Substitutions in a minibinder against a SUKH-3 domain protein

The target is a SUKH-3 domain containing protein from Bacillales.

Target sequence: MNNLSYDVKEILVQAGWNPNNKVDLSETVKFLEAMGYQVFDSVIAALRVFGGIEYKFKHPDGSLETFIFSPEEAVGDYYEKEDFEEFEARVKEPLVVVGEAYRGNLIMFISKSGKVYGKNGYSLFKFGDNIFEALDTLCLFRKPEEV

Starting binder sequence: MSPEEKEKERKKQEKVAKPIYELFNAKFITNPKEAEEIEKKHGVDSSLLYKKLHKAMKIAMKRFNMETLKKILKLLEEDKFEELEKFLDEIINQ

Folding the sequences together gives this model.
Amino acid sequence: MNNLSYDVKEILVQAGWNPNNKVDLSETVKFLEAMGYQVFDSVIAALRVFGGIEYKFKHPDGSLETFIFSPEEAVGDYYEKEDFEEFEARVKEPLVVVGEAYRGNLIMFISKSGKVYGKNGYSLFKFGDNIFEALDTLCLFRKPEEV
Amino acid sequence: MSPEEKEKERKKQEKVAKPIYELFNAKFITNPKEAEEIEKKHGVDSSLLYKKLHKAMKIAMKRFNMETLKKILKLLEEDKFEELEKFLDEIINQ
Repeated sequence: MNNLSYDVKEILVQAGWNPNNKVDLSETVKFLEAMGYQVFDSVIAALRVFGGIEYKFKHPDGSLETFIFSPEEAVGDYYEKEDFEEFEARVKEPLVVVGEAYRGNLIMFISKSGKVYGKNGYSLFKFGDNIFEALDTLCLFRKPEEV
Repeated sequence: MSPEEKEKERKKQEKVAKPIYELFNAKFITNPKEAEEIEKKHGVDSSLLYKKLHKAMKIAMKRFNMETLKKILKLLEEDKFEELEKFLDEIINQ
């Protein structure tokens, strides 16, 4: 992956990721469709490559942080698609839940155009215009743009 | 209730709900190392607690139950995380 920064690629590889990952998404797509989503190409592209692995990395204070691209893990029995509709209105395009990050602090979304967001409570943060930028923001603890 | 009355009541609820999320974030999210210490001391999983918090608050807000939201805030302010989780479970399982 030419678009991954060196530091991010190192984090991903240490978690068991490799650039040839092609995750079978049939069950994940069924889950998202059962929630009421239309699963568009930007979501498939990201989950196929990065999905299903729990990524672990160190915060600057020495504690462990994690993220995982798993709609099932993010949603559990506690969220419905309705819970996220206000964020779609805010960004003015469809969003699909794709995972969680930062010890469950963020529920992560990918938009139809490929932008990546994370929500915490009522707050929504843009992590990147694409998955590669978002991985930099997430893994390197860069400050995302609140929207 | 009219759409306008529902919106006004929802905004009142958000004034209580927003501090709940801010305080949770301050205890469990903003400083991950302190969060790990709290989790160990109180035997709680903050990720699960957060998901329970979301669902319980959604239920309370749909019922316009401000006393429930205020109790959640008070338990969180007082670091009564075990009692908080039990209360959230009660709300979820009603």

All structures here are computer models, and the effects on binding are predicted from them, not measured.

What happens when the starting binder, our first template, changes from A to I at position 17?

Prediction: Binding is expected to stay about the same, so the template keeps alanine. In helix 1, A17 rests against the target's Y122. Isoleucine offers more hydrophobic surface, yet it only grazes that ring.

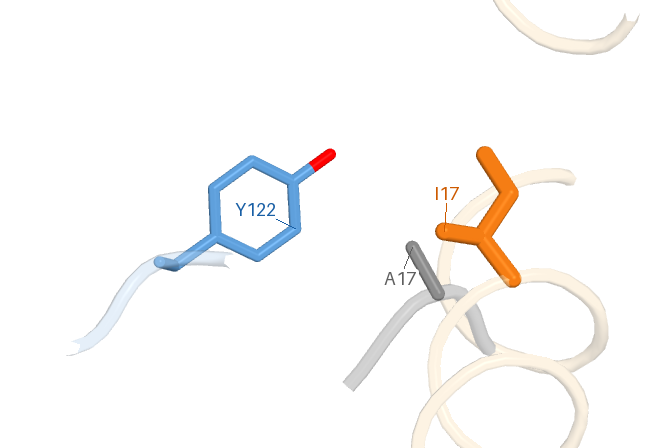
A to I at position 17, with the old side chain in gray, the new one in orange and the target's Y122 in blue. In every panel, a dashed line is a polar contact in that particular model; the text follows the consensus of the predictions, so the two can differ.

What about F to Y at position 24, together with L to K at position 73?

Prediction: This variant is expected to be a stronger binder, and it becomes the template. F24 in helix 1 has no lasting contact, whereas tyrosine, with its added hydroxyl, hydrogen-bonds to the target's N105 and lies against it. The binder's Y50 also settles against N105. Position 73 in helix 4 stays off the interface, making Y24 the likelier contributor, though neither substitution is tested alone.

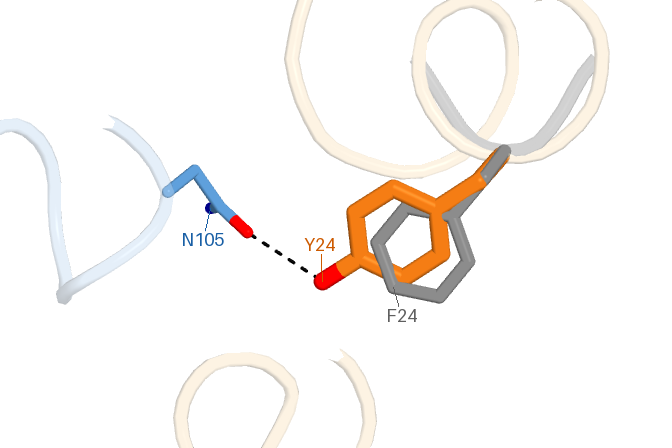
F to Y at position 24, beside the target's N105.

How does the binder fare with E to L at position 36 and K to Y at position 58?

Prediction: The pair is predicted to weaken binding and is dropped. E36 in helix 2 touches the target's S63 and hydrogen-bonds to its L64 backbone, while K58 in helix 3 forms salt bridges with the target's E80 and D83. The uncharged replacements merely brush the surface, so either loss could be responsible.

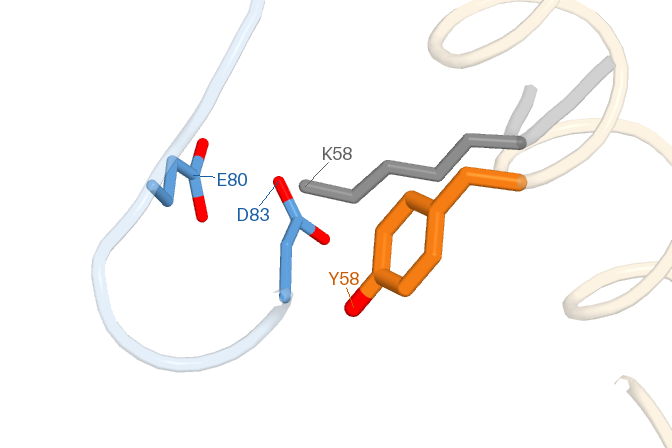
K to Y at position 58, with the target's E80 and D83.

What if helix 3 takes S to Y at position 47 and K to N at position 51?

Prediction: A far weaker binder is expected, and the template stands. S47 skims the target's E100, R103 and G104. K51 lies along the target's Y78, hydrogen-bonds to its E73 backbone and pairs with its E100. Asparagine lacks lysine's reach and charge, and tyrosine may crowd position 47, but the variant cannot be placed reliably on the target, so this remains inference.

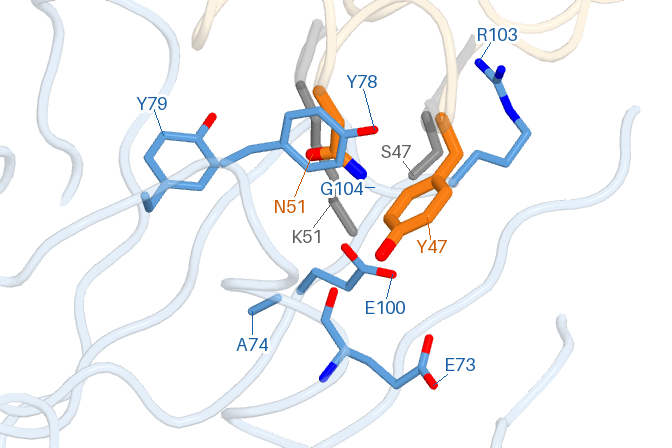
S to Y at position 47 and K to N at position 51, overlaid on the template's pose near target residues including E73, Y78 and E100.

And S to N at position 47 with K to Y at position 51?

Prediction: This is also predicted to weaken binding greatly, and is discarded. Again the modelled placement is too uncertain to read contacts from. Both variants remove a small serine and a positive lysine, so they cannot tell us which matters more.

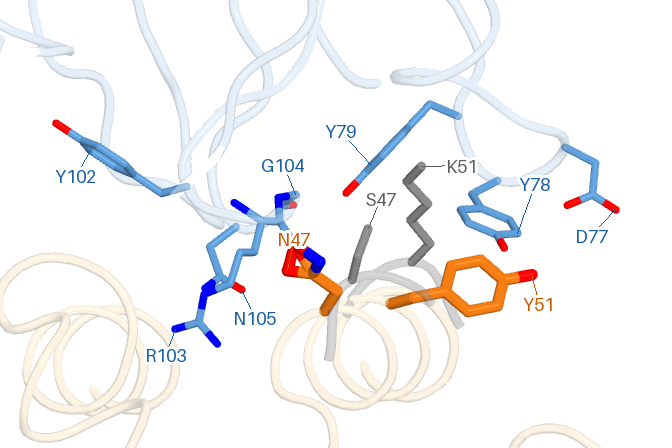
S to N at position 47 and K to Y at position 51, among target residues including Y78, Y102 and R103.

What does K to E at position 55 do?

Prediction: The variant is expected to be a much weaker binder, so lysine stays. K55 in helix 3 leans on the target's Y78 and hydrogen-bonds to its D77 backbone. Glutamate keeps the ring contact but cannot donate that bond, and its negative charge probably suits this acidic stretch poorly. The binder's K58 also stops pressing against the target's D83.

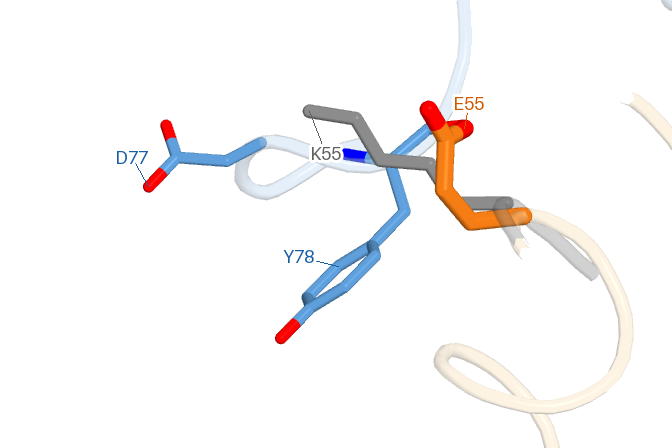
K to E at position 55, with the target's D77 and Y78.

How about I to F at position 29?

Prediction: The substitution is predicted to strengthen binding and enters the template. I29 in helix 1 touches the target's N105, while phenylalanine also reaches Y102, L106 and N120. The binder's F28 gains a backbone hydrogen bond to N105 too. The broad ring seems to cover this patch well enough to outweigh contacts lost by the binder's Y24 and Y50.

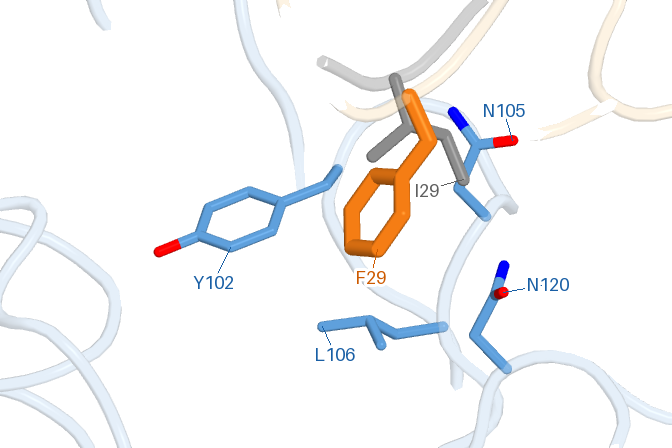
I to F at position 29, with the target's Y102, N105, L106 and N120.

What follows from E to K at position 7, R to N at position 10 and R to E at position 63?

Prediction: Binding is predicted to be essentially unchanged, and none is kept. These positions in helices 1 and 3 make no persistent target contact before or after, which may be why the charge changes are tolerated.

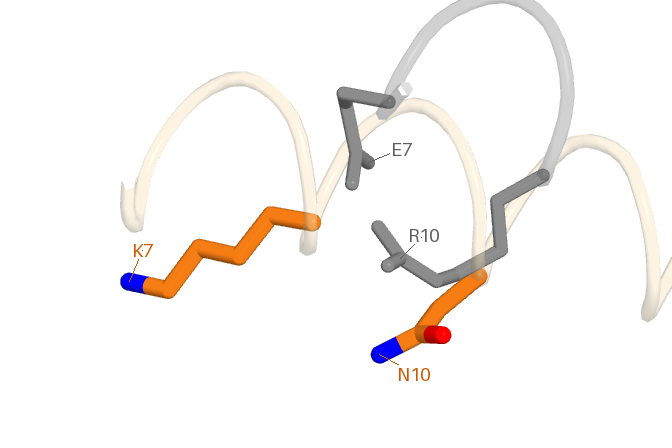
E to K at position 7 and R to N at position 10, with no target residue close enough to draw.

What is the effect of A to I at position 26?

Prediction: Expected binding holds level, and the template is unchanged. Neither side chain engages the target from this helix 1 site. The binder's F28 loses its backbone hydrogen bond to the target's R103, at no evident net cost.

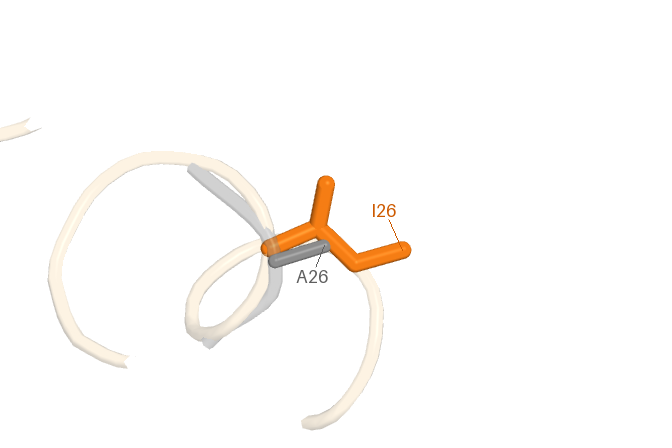
A to I at position 26, with no target residue in drawing range.

Suppose the binder takes F to N at position 28, P to N at position 32 and H to W at position 54?

Prediction: Together these are predicted to weaken binding, and they are left behind. In helix 2, N32 trades proline's contact with the target's H59 for hydrogen bonds to its L64, E65 and R103. In helix 3, W54 keeps histidine's contacts with the target's Y79 and D83, adding G121 and Y122. However, position 28 loses its backbone bonds to the target's R103 and N105, and the binder's F29 leaves Y102 and L106. Those losses may outweigh the gains, though the blame cannot be apportioned.

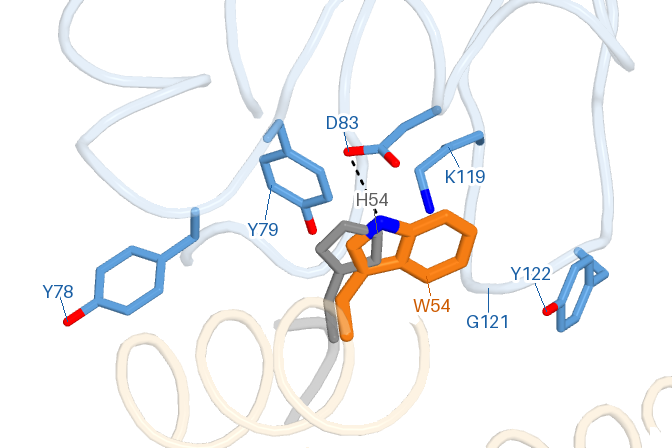
H to W at position 54, among target residues including Y79, D83, G121 and Y122.

What comes of A to S at position 17, A to K at position 35 and E to R at position 36?

Prediction: A much weaker binder is expected, so the template stays. S17 hydrogen-bonds to the target's Y122, and K35 to its Y102 backbone. But K35 also brings positive charge beside the target's R103, and R36 loses glutamate's bond to the target's L64 backbone. Repulsion and that missing bond are plausible causes.

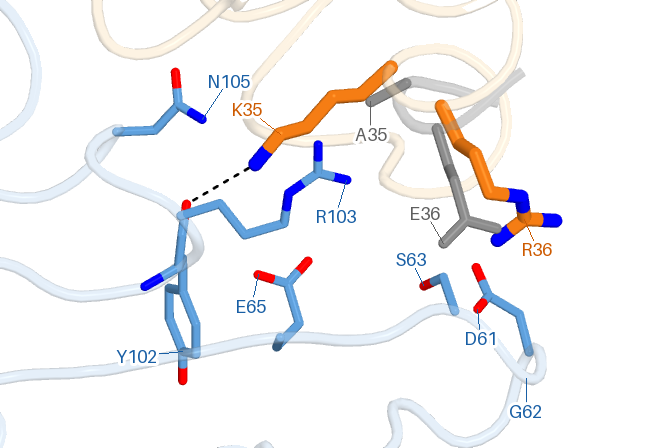
A to K at position 35 and E to R at position 36, near target residues including S63, Y102 and R103.

What about P to I at position 19, E to K at position 34 and L to I at position 76?

Prediction: The variant is expected to be a stronger binder and becomes the template. These sites in helices 1, 2 and 4 have no consistent target contact in either version, so contacts do not explain the gain. Replacing proline might steady helix 1, but that idea is untested.

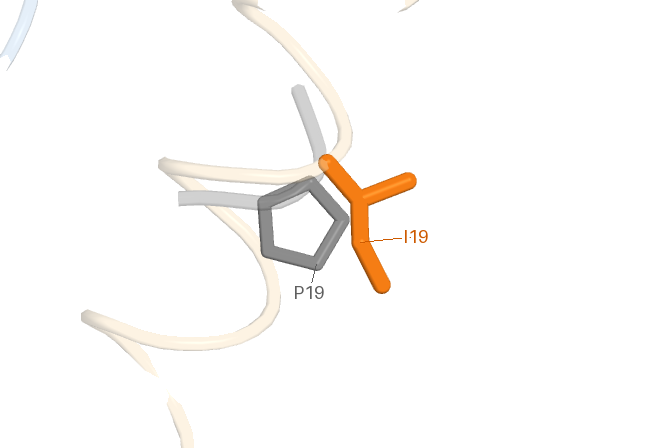
P to I at position 19, with no target residue near enough to show.

How does S to R at position 47 play out?

Prediction: It is predicted to weaken binding sharply, and serine is retained. Where serine only skims the target, arginine forms a salt bridge with its E54, hydrogen-bonds to T66 and lies against R103. Meanwhile the binder's A17 and K18 lose the target's Y122, and Y21 loses G121, as other helix 1 contacts appear. Bulk here may shift the binder, consistent with the earlier variants carrying tyrosine or asparagine.

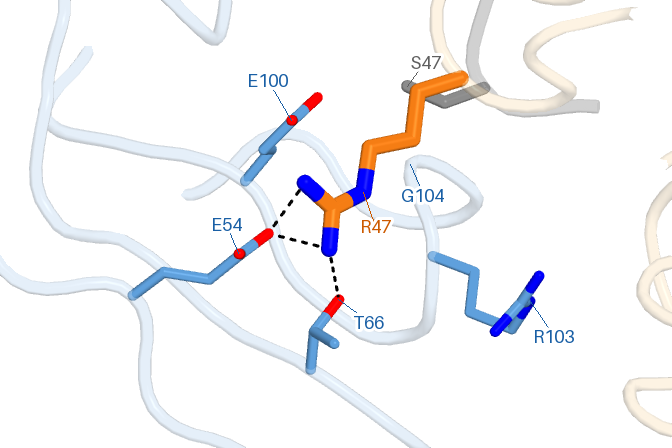
S to R at position 47, with target residues including E54, T66 and R103.

What happens with R to Q at position 10, K to E at position 34 and L to A at position 88?

Prediction: This set is expected to make a far weaker binder and is not kept. None of these sites holds onto the target before or after, yet the binder's F29, K33 and H54 lose interactions with the target's L106, D61 and D83, respectively. The effect appears indirect. Reverting position 34 is a candidate, but it never changes alone.

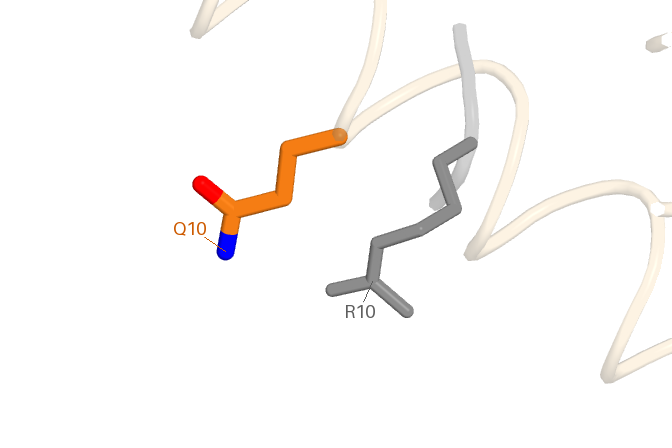
R to Q at position 10, with the template overlaid on the variant's pose and no target residue within drawing range.

What does F to D at position 28 bring?

Prediction: The substitution is predicted to weaken binding greatly, so phenylalanine remains. With aspartate, the backbone bonds to the target's R103 and N105 disappear, and the binder's N25, F29 and K33 also lose interactions. The variant with asparagine here loses the same bonds at position 28, suggesting that the ring helps position this part of helix 1.

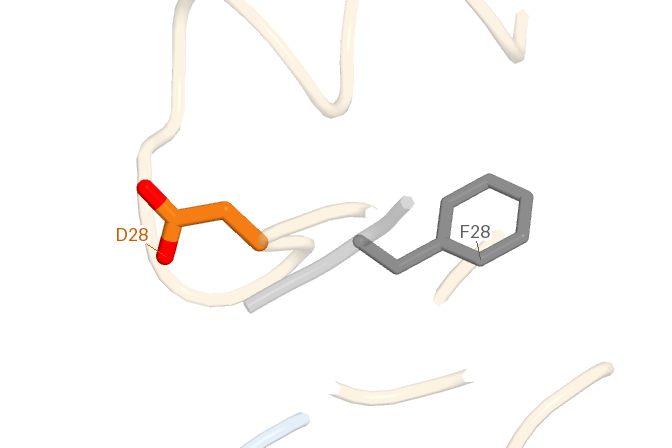
F to D at position 28, with the template overlaid on the variant's pose and no target residue close enough to show.

The best design combines F to Y at position 24, L to K at position 73, I to F at position 29, P to I at position 19, E to K at position 34 and L to I at position 76. It is expected to be a far stronger binder than the start, and its interface is modelled with confidence.

Final binder sequence: MSPEEKEKERKKQEKVAKIIYELYNAKFFTNPKKAEEIEKKHGVDSSLLYKKLHKAMKIAMKRFNMETLKKIKKLIEEDKFEELEKFLDEIINQ

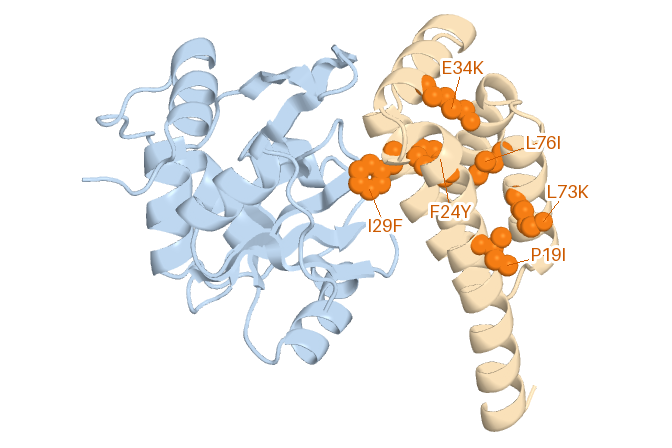
The final complex, with the target in pale blue, the binder in pale orange and the substituted side chains as orange spheres.

For this target, the predictions favor aromatic residues on binder helix 1: F29 across the target's patch around N105, F28 apparently supporting backbone hydrogen bonds, and possibly Y24. On helix 3 they favor lysine at position 55, and probably at 51 and 58, facing the acidic surface around the target's Y78. The binder's Y21 and H54 add ring contacts, and both variants replacing its E36 fare worse. The predictions argue against enlarging position 47, putting acidic residues at 28 or 55 and, more tentatively, adding positive charge at 35 and 36. New contacts are no assurance of stronger predicted binding when established ones are lost along the way.